# Substitutions in a minibinder against a DjlA N-terminal domain protein

The target is the Co-chaperone DjlA N-terminal domain-containing protein from Pseudomonadota.

Target sequence: MLDRLRHFITEVVTLEAPGHRSFDETGCKLAATALFVHVISLDGKPSGVEIRKLHDLIESRFGLDPGTADKLIESAALVEGEAVDLYRFTSVLMRSLNDEDRLRIVEMMWELVYADGRVSEFEENVVWRAADLLAISSRDRIELKHRVAGKRTAVDPAT

Starting binder sequence: SKMMLMRLAKKFAKELLEQVEEGSDDYKEIQKLIEIFYNKLKRLDVFQMIVFVFSFHEFVDSLKKDNQ

This is the structural model for those sequences.
Amino acid sequence: MLDRLRHFITEVVTLEAPGHRSFDETGCKLAATALFVHVISLDGKPSGVEIRKLHDLIESRFGLDPGTADKLIESAALVEGEAVDLYRFTSVLMRSLNDEDRLRIVEMMWELVYADGRVSEFEENVVWRAADLLAISSRDRIELKHRVAGKRTAVDPAT
Amino acid sequence: SKMMLMRLAKKFAKELLEQVEEGSDDYKEIQKLIEIFYNKLKRLDVFQMIVFVFSFHEFVDSLKKDNQ
């Protein structure tokens, strides 16, 4: 116990512990989850469907057990409730994630906003702004949205 | 707020200290380490505080799981 606590405190005190991925990964997961909480909270309190989808995504995409996912979501809700700062959250992700992982974050945002089959203009605007701050091209943003929406239209592309 | 986050950190520190005999040398050393942790948290912005408070919670829970 004591040696593990000393190690934990040393990492906290240094803050700039080069190459220590534990706090970078935690910060990224927290920032991403705060973005997710923000987007489902835009139109008021999140529905049960949105909350269940959030839990499912955090468990499956972050590879977390349900207990850890619950704690991460609770922490993210605290962050979001204290102050919503889209720029701060995306800045953390920009420093730590490569292009592919940033695309995955935006994909998850679309999966959340499509959870009940509809996207409000407010939700769409926030996802678009987050994608812009994450340096995702307009082409990739459009492709991600279409992929997640599942192309529910049965209409063949007109030639 | 930063005040609410300090309260959470103190709550988790209490849970940690419950794993150790009060008055022992280990208890005293853990209290000193926790004080260092508090002093660092006070200098952080809200986002950084939440990262470390969340990480501390996970750390305390892992120790309780190993002992229980």

All structures and binding changes described here are computational predictions, not experimental observations.

## K40V and F47E

Q: What would you expect if K40V and F47E were applied to the starting binder?

A: Expect much weaker binding, probably. In the parent, the best design so far, Lys40 lies against target Val12, Val13 and Leu15, while Phe47 fills a largely nonpolar pocket that includes target Leu30, Val79, Phe89 and Val92. The variant cannot be placed reliably. Burying a glutamate there is plausibly costly, though neither substitution is tested alone.

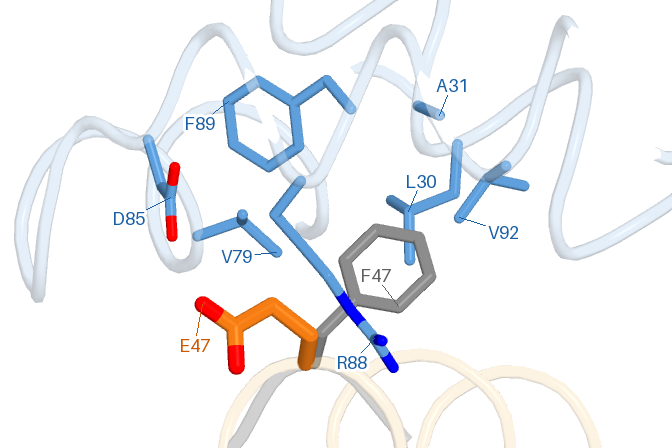
F47E laid onto the parent's pose, with the old side chain gray, the new one orange, and target residues including Leu30, Val79 and Phe89 blue. These views use one predicted model apiece and draw its polar contacts as dashes; the discussion ignores those that don't recur across predictions.

## D45W

Q: With D45W, is binding to the target tightened or loosened?

A: Greatly loosened, by the look of the prediction. Binder Asp45 sits in a loop and forms a salt bridge with target Arg88. Tryptophan removes the charge and adds bulk. Either could matter, but the variant has no dependable bound structure to inspect.

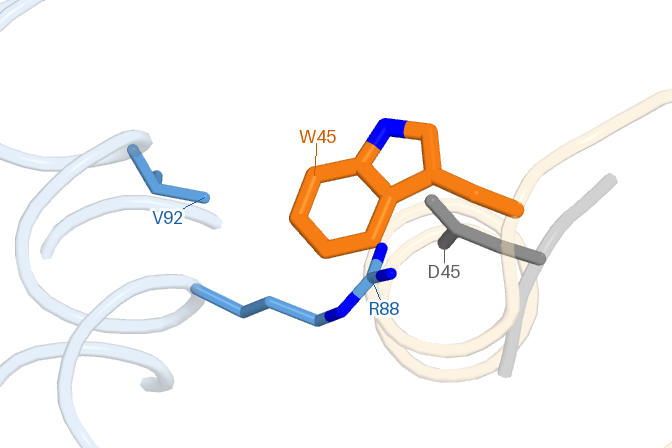
D45W beside target Arg88 and Val92.

## Q19I and F54N

Q: Do Q19I and F54N render the binder less effective at binding the target?

A: Yes, it is predicted to be far less effective. Binder Gln19, in helix 1, touches target Met1, and binder Phe54, in helix 3, rests on target Thr26, Lys71 and Leu72. The variant's placement is uncertain. Small, polar asparagine probably cannot replace the ring's packing, although Q19I may contribute.

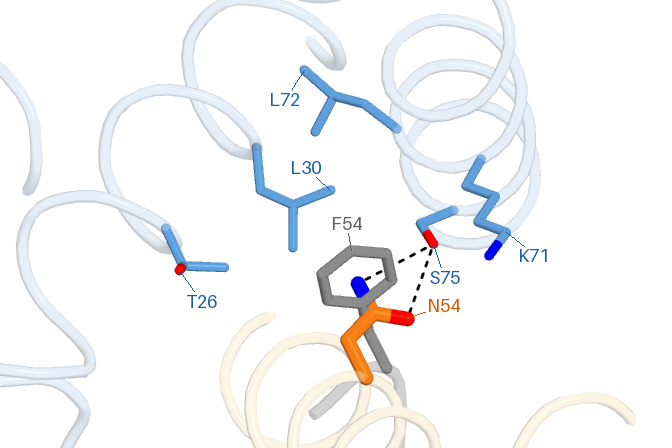
F54N among target Thr26, Leu30, Lys71, Leu72 and Ser75.

## I30T and I50A

Q: Could you tell me whether the variant with I30T and I50A loses or gains affinity relative to the parent?

A: It gains substantially in predicted affinity and becomes the parent. In binder helix 2, Thr30 keeps isoleucine's contact with target Leu5. In helix 3, Ile50 presses against target Leu30, Ser75, Leu78 and Val79, whereas Ala50 only grazes that patch. Binder Phe54 now also reaches target Thr68. A smaller side chain may let helix 3 settle better, but the credit belongs to the pair.

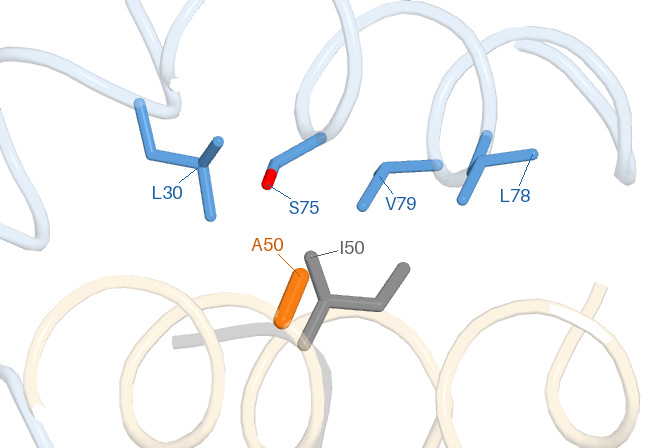
I50A facing target Leu30, Ser75, Leu78 and Val79.

## F37V and L44F

Q: Could F37V and L44F weaken the interaction with the target?

A: Yes, they are predicted to weaken it. Binder Phe37, in helix 2, spans target Phe8, Ile9 and Val12, but valine reaches only Ile9. Binder loop position 44 skims the target with either side chain. Other contacts shift both ways, with binder Ile36 losing target Ile9 and binder Glu58 gaining a hydrogen bond to target Thr68. Thinner nonpolar packing along helix 2 is a plausible cause.

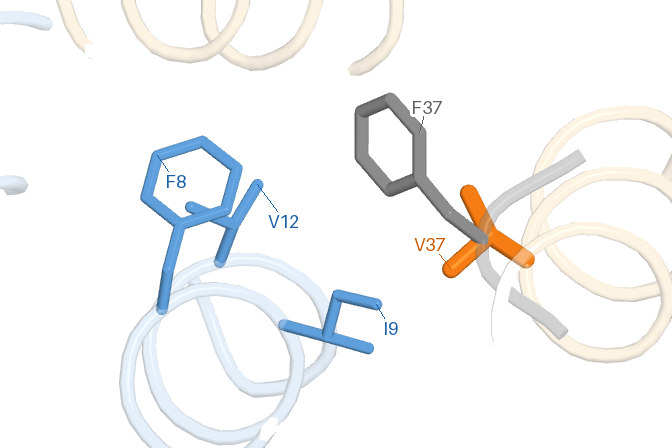
F37V opposite target Phe8, Ile9 and Val12.

## F54R

Q: What would you expect if F54R were applied to the binder?

A: Expect much weaker binding, likely. Arginine retains the parent's contacts with target Thr26 and Leu72 but loses Thr68 and Lys71, and its positive charge may repel that lysine. Together with the earlier asparagine variant, this suggests that the site prefers a nonpolar ring.

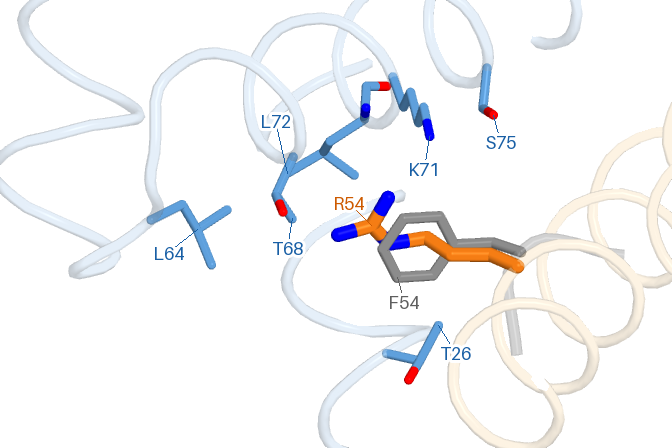
F54R among target residues including Thr26, Thr68, Lys71 and Leu72.

## E21D and Q48D

Q: With E21D and Q48D, is binding tightened or loosened?

A: Seemingly neither, according to the prediction, so the parent stays. Binder loop position 21 has no lasting target contact in either form. In helix 3, Gln48 only brushes the target, while Asp48 meets target Pro18 and forms a salt bridge with target Arg88. The cost of stripping water from those charges may offset their attraction.

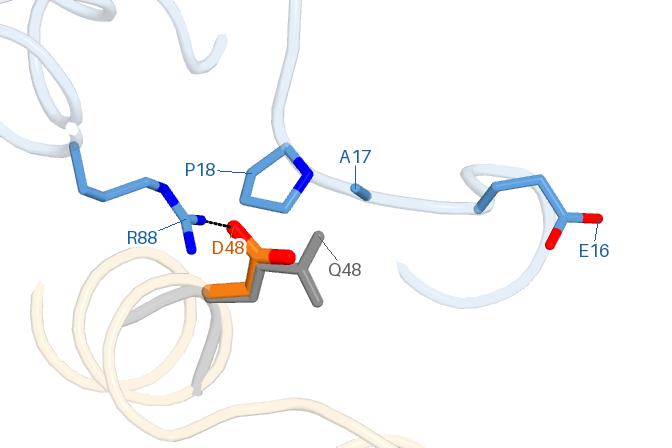
Q48D near target Glu16, Ala17, Pro18 and Arg88.

## D26L and F56I

Q: Do D26L and F56I make the binder less effective?

A: Yes, its modelled binding is far weaker. In binder helix 2, Leu26 keeps aspartate's contact with target Leu2 and adds Leu5. In helix 3, Ile56 still meets target Phe8, but without an aromatic ring. Binder Val20, Glu29 and Leu33 lose their packing with target Met1, Leu2 and Leu5, respectively. The new leucine may displace its neighbours, or the missing ring may matter.

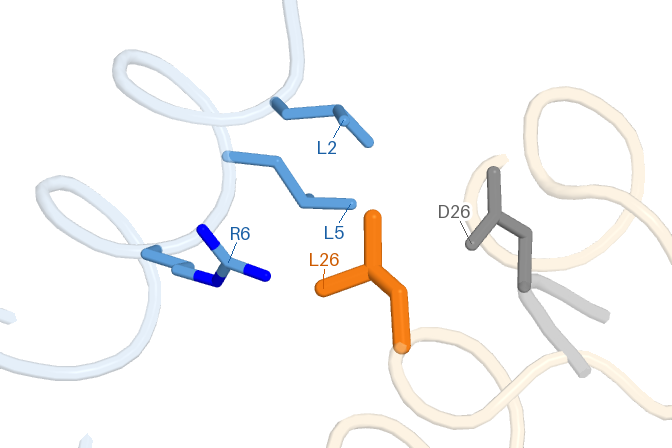
D26L alongside target Leu2, Leu5 and Arg6.

## L16R and I36F

Q: Does the variant with L16R and I36F lose or gain affinity relative to the parent?

A: It loses a great deal of predicted affinity. The parent's Leu16, in helix 1, and Ile36, in helix 2, cover target Leu5 and Ile9, respectively. No trustworthy complex emerges for the variant. A charge against this greasy surface and crowding by the larger ring are both possible explanations.

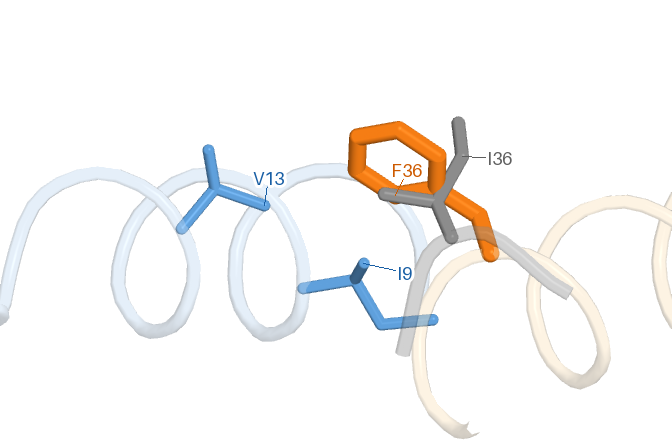
I36F beside target Ile9 and Val13.

## H57Y

Q: Could H57Y weaken the interaction with the target?

A: Unlikely; it is predicted to strengthen it, and the substitution is carried forward. In binder helix 3, His57 leans on target Lys71, and the longer tyrosine covers target Thr68 as well. Binder Lys65 gains a salt bridge with target Asp65, although binder Asp61 also comes near that like charge. The broader packing and new charge pair may outweigh the repulsion.

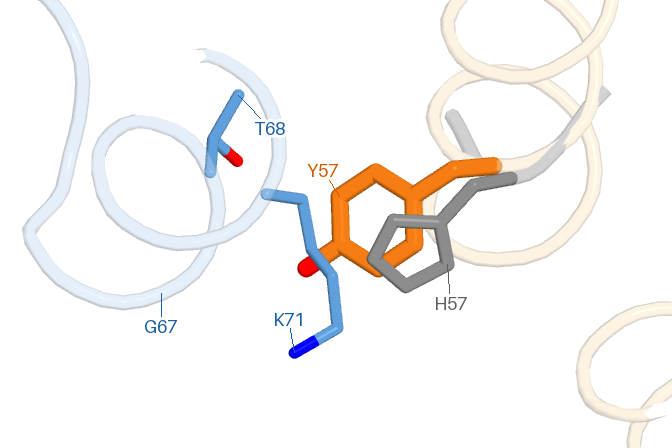
H57Y next to target Gly67, Thr68 and Lys71.

## S55Y

Q: What would you expect if S55Y were applied to this new parent?

A: Expect much weaker binding, probably. Binder Ser55, in helix 3, fits against target Phe8 and Phe23. Tyrosine keeps Phe8 but exchanges Phe23 for target Val12. Although some packing is gained elsewhere, the ring is probably too large for the space that serine occupies.

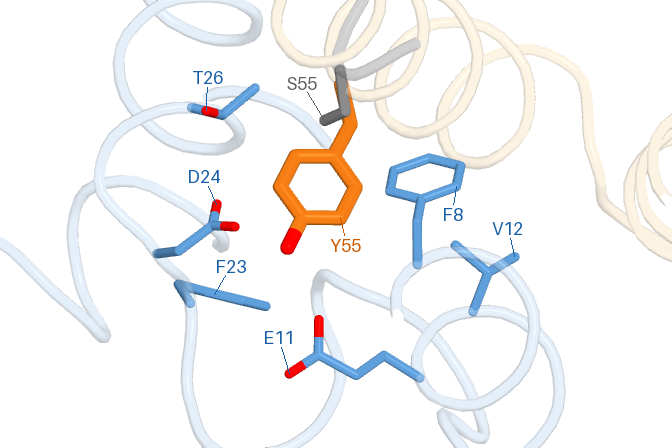
S55Y among target residues including Phe8, Val12 and Phe23.

## L8H and V46R

Q: With L8H and V46R, is binding tightened or loosened?

A: Seemingly neither; computed binding is similar, and the parent is kept. Binder Leu8, in helix 1, rests on target Glu74, which histidine only grazes. Binder Val46, in helix 3, contacts target Val79 and Glu82, while arginine keeps just Val79 and makes no salt bridge. Both positions appear tolerant.

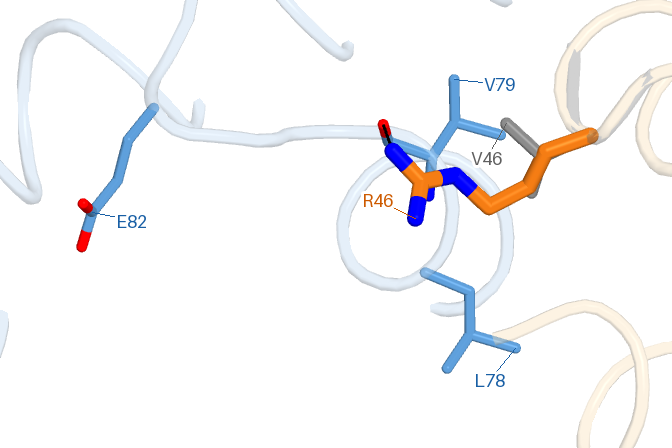
V46R near target Leu78, Val79 and Glu82.

## F59Y and L63Y

Q: Do F59Y and L63Y render the binder less effective?

A: Yes, it is predicted to bind less well. Both lie late in binder helix 3. Tyr59 keeps phenylalanine's contacts with target Arg4 and Leu5 but loses Phe8, and binder Tyr63 keeps target Met1 but loses Arg4. A hydroxyl may suit the nonpolar patch at position 59 poorly, or position 63 may be crowded.

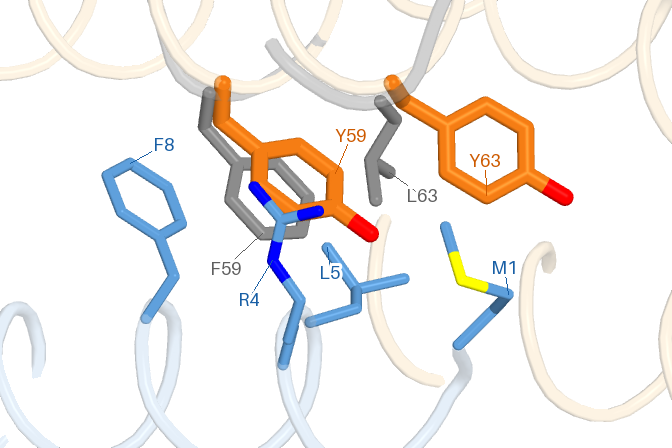
F59Y and L63Y facing target Met1, Arg4, Leu5 and Phe8.

## F12Y and L63V

Q: Could you tell me whether the variant with F12Y and L63V loses or gains affinity?

A: It gains predicted affinity and becomes the parent. In binder helix 1, Phe12 lies against target Lys71, whereas Tyr12 only brushes Lys71 and Glu74. Binder Val63 keeps target Met1 but loses Arg4, and binder Val20 loses Met1. These thinner contacts do not explain the gain. They do suggest that losing Arg4 at position 63 is not enough to account for the previous variant's decline.

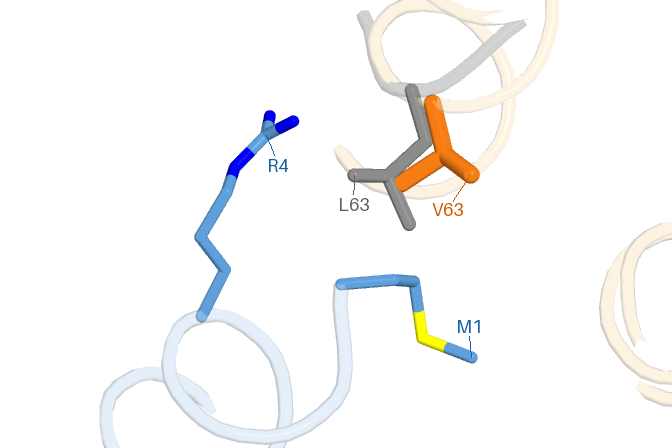
L63V beside target Met1 and Arg4.

## M4W

Q: Could M4W weaken the interaction with the target?

A: Unlikely; it is expected to stay similar, and the substitution is not kept. At this position in binder helix 1, methionine and tryptophan both rest on target Leu78. The larger ring finds no further partner, which may be why it adds nothing.

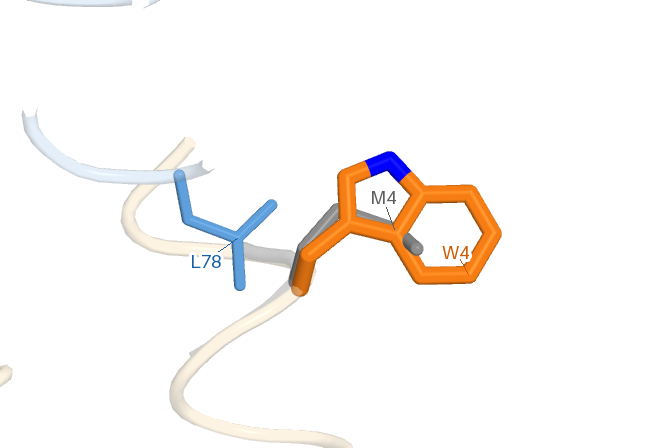
M4W next to target Leu78.

## S55A

Q: What would you expect if S55A were applied to the binder?

A: Expect roughly unchanged binding, so the parent retains serine. Alanine preserves the contacts with target Phe8 and Phe23, and binder Val51 picks up target Gly27. Set beside S55Y, this suggests that small size matters here more than the hydroxyl does.

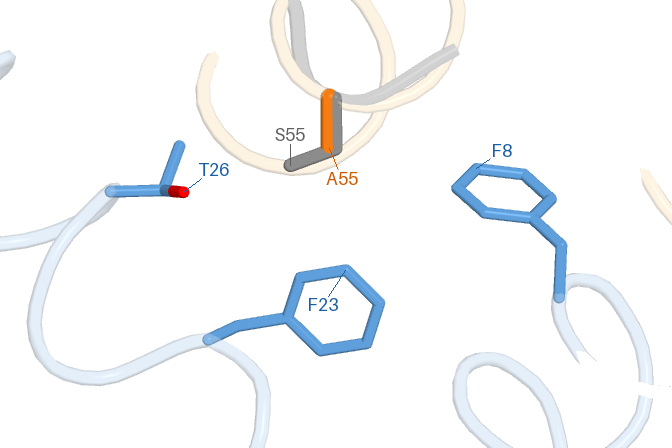
S55A among target Phe8, Phe23 and Thr26.

## L8M

Q: With L8M, is binding tightened or loosened?

A: Neither, by the look of the prediction, and the parent stands. Methionine lies on target Glu74 as leucine does. Binder Ser1 loses a backbone hydrogen bond with target Leu78, and binder Val46 loses target Val79, at no apparent cost. Position 8 again looks permissive.

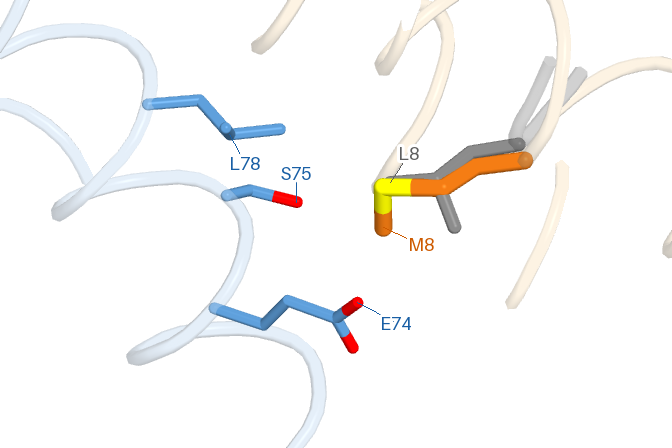
L8M near target Glu74, Ser75 and Leu78.

## F47N and Q48F

Q: Do F47N and Q48F make the binder less effective?

A: Yes, predicted binding is far weaker. Binder Asn47 merely skims the pocket that Phe47 fills, and position 48 moves from target Leu15 to Pro18. Binder Ala50 and Val51 both lose target Leu30. As with F47E, a polar replacement probably leaves the pocket poorly filled, though both variants carry a second substitution.

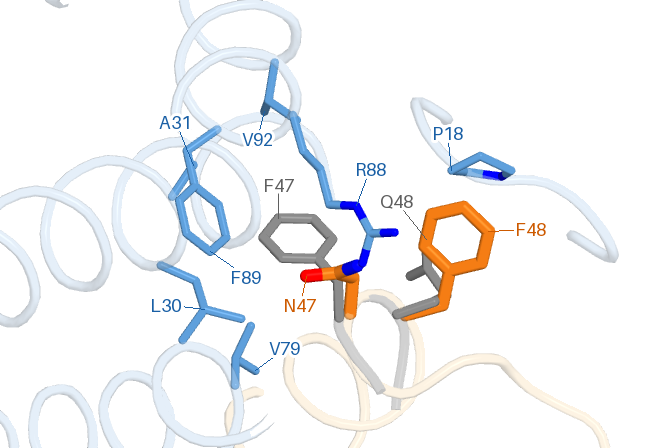
F47N and Q48F with target residues including Pro18, Leu30, Val79 and Phe89.

## The best design and what the target wants

The best design carries F12Y, I30T, I50A, H57Y and L63V, and is predicted to bind far better than the start.

Final binder sequence: SKMMLMRLAKKYAKELLEQVEEGSDDYKETQKLIEIFYNKLKRLDVFQMAVFVFSFYEFVDSVKKDNQ

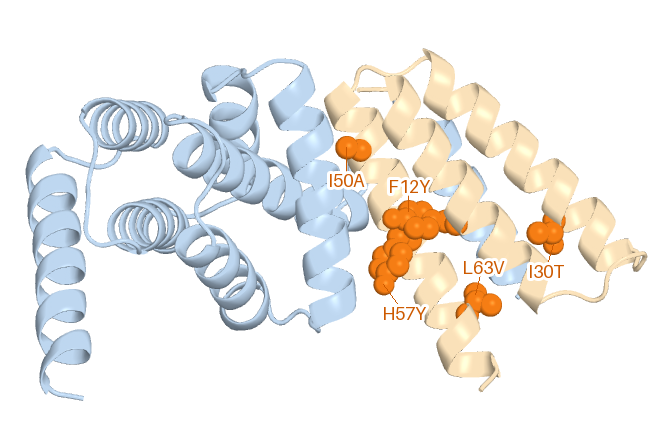
The final complex, with the target pale blue, the binder pale orange and side chains that differ from the start as orange spheres.

The predictions favor a largely nonpolar interface centred on binder helix 3. Phe47 fills the pocket around target Leu30 and Phe89, while binder Phe54 and Tyr57 cover target Thr68 and Lys71. Binder Leu16, Ile36, Phe37, Phe56 and Phe59 line the target helix bearing Leu5, Phe8 and Ile9, although the evidence for keeping them comes from paired substitutions.

Between the large rings, the predictions favor small side chains: serine or alanine at binder position 55, and alanine at 50 together with Thr30. They also favor keeping binder Asp45 opposite target Arg88, and pairing binder Tyr12 with Val63. Binder positions 4, 8, 21 and 46 tolerate the substitutions tried.

The changes to avoid, on these predictions, are polar or charged replacements for the binder's nonpolar anchors and bulky rings at positions 45 and 55. An added contact does not by itself mean better modelled binding, and how well a side chain fits its space appears to matter more.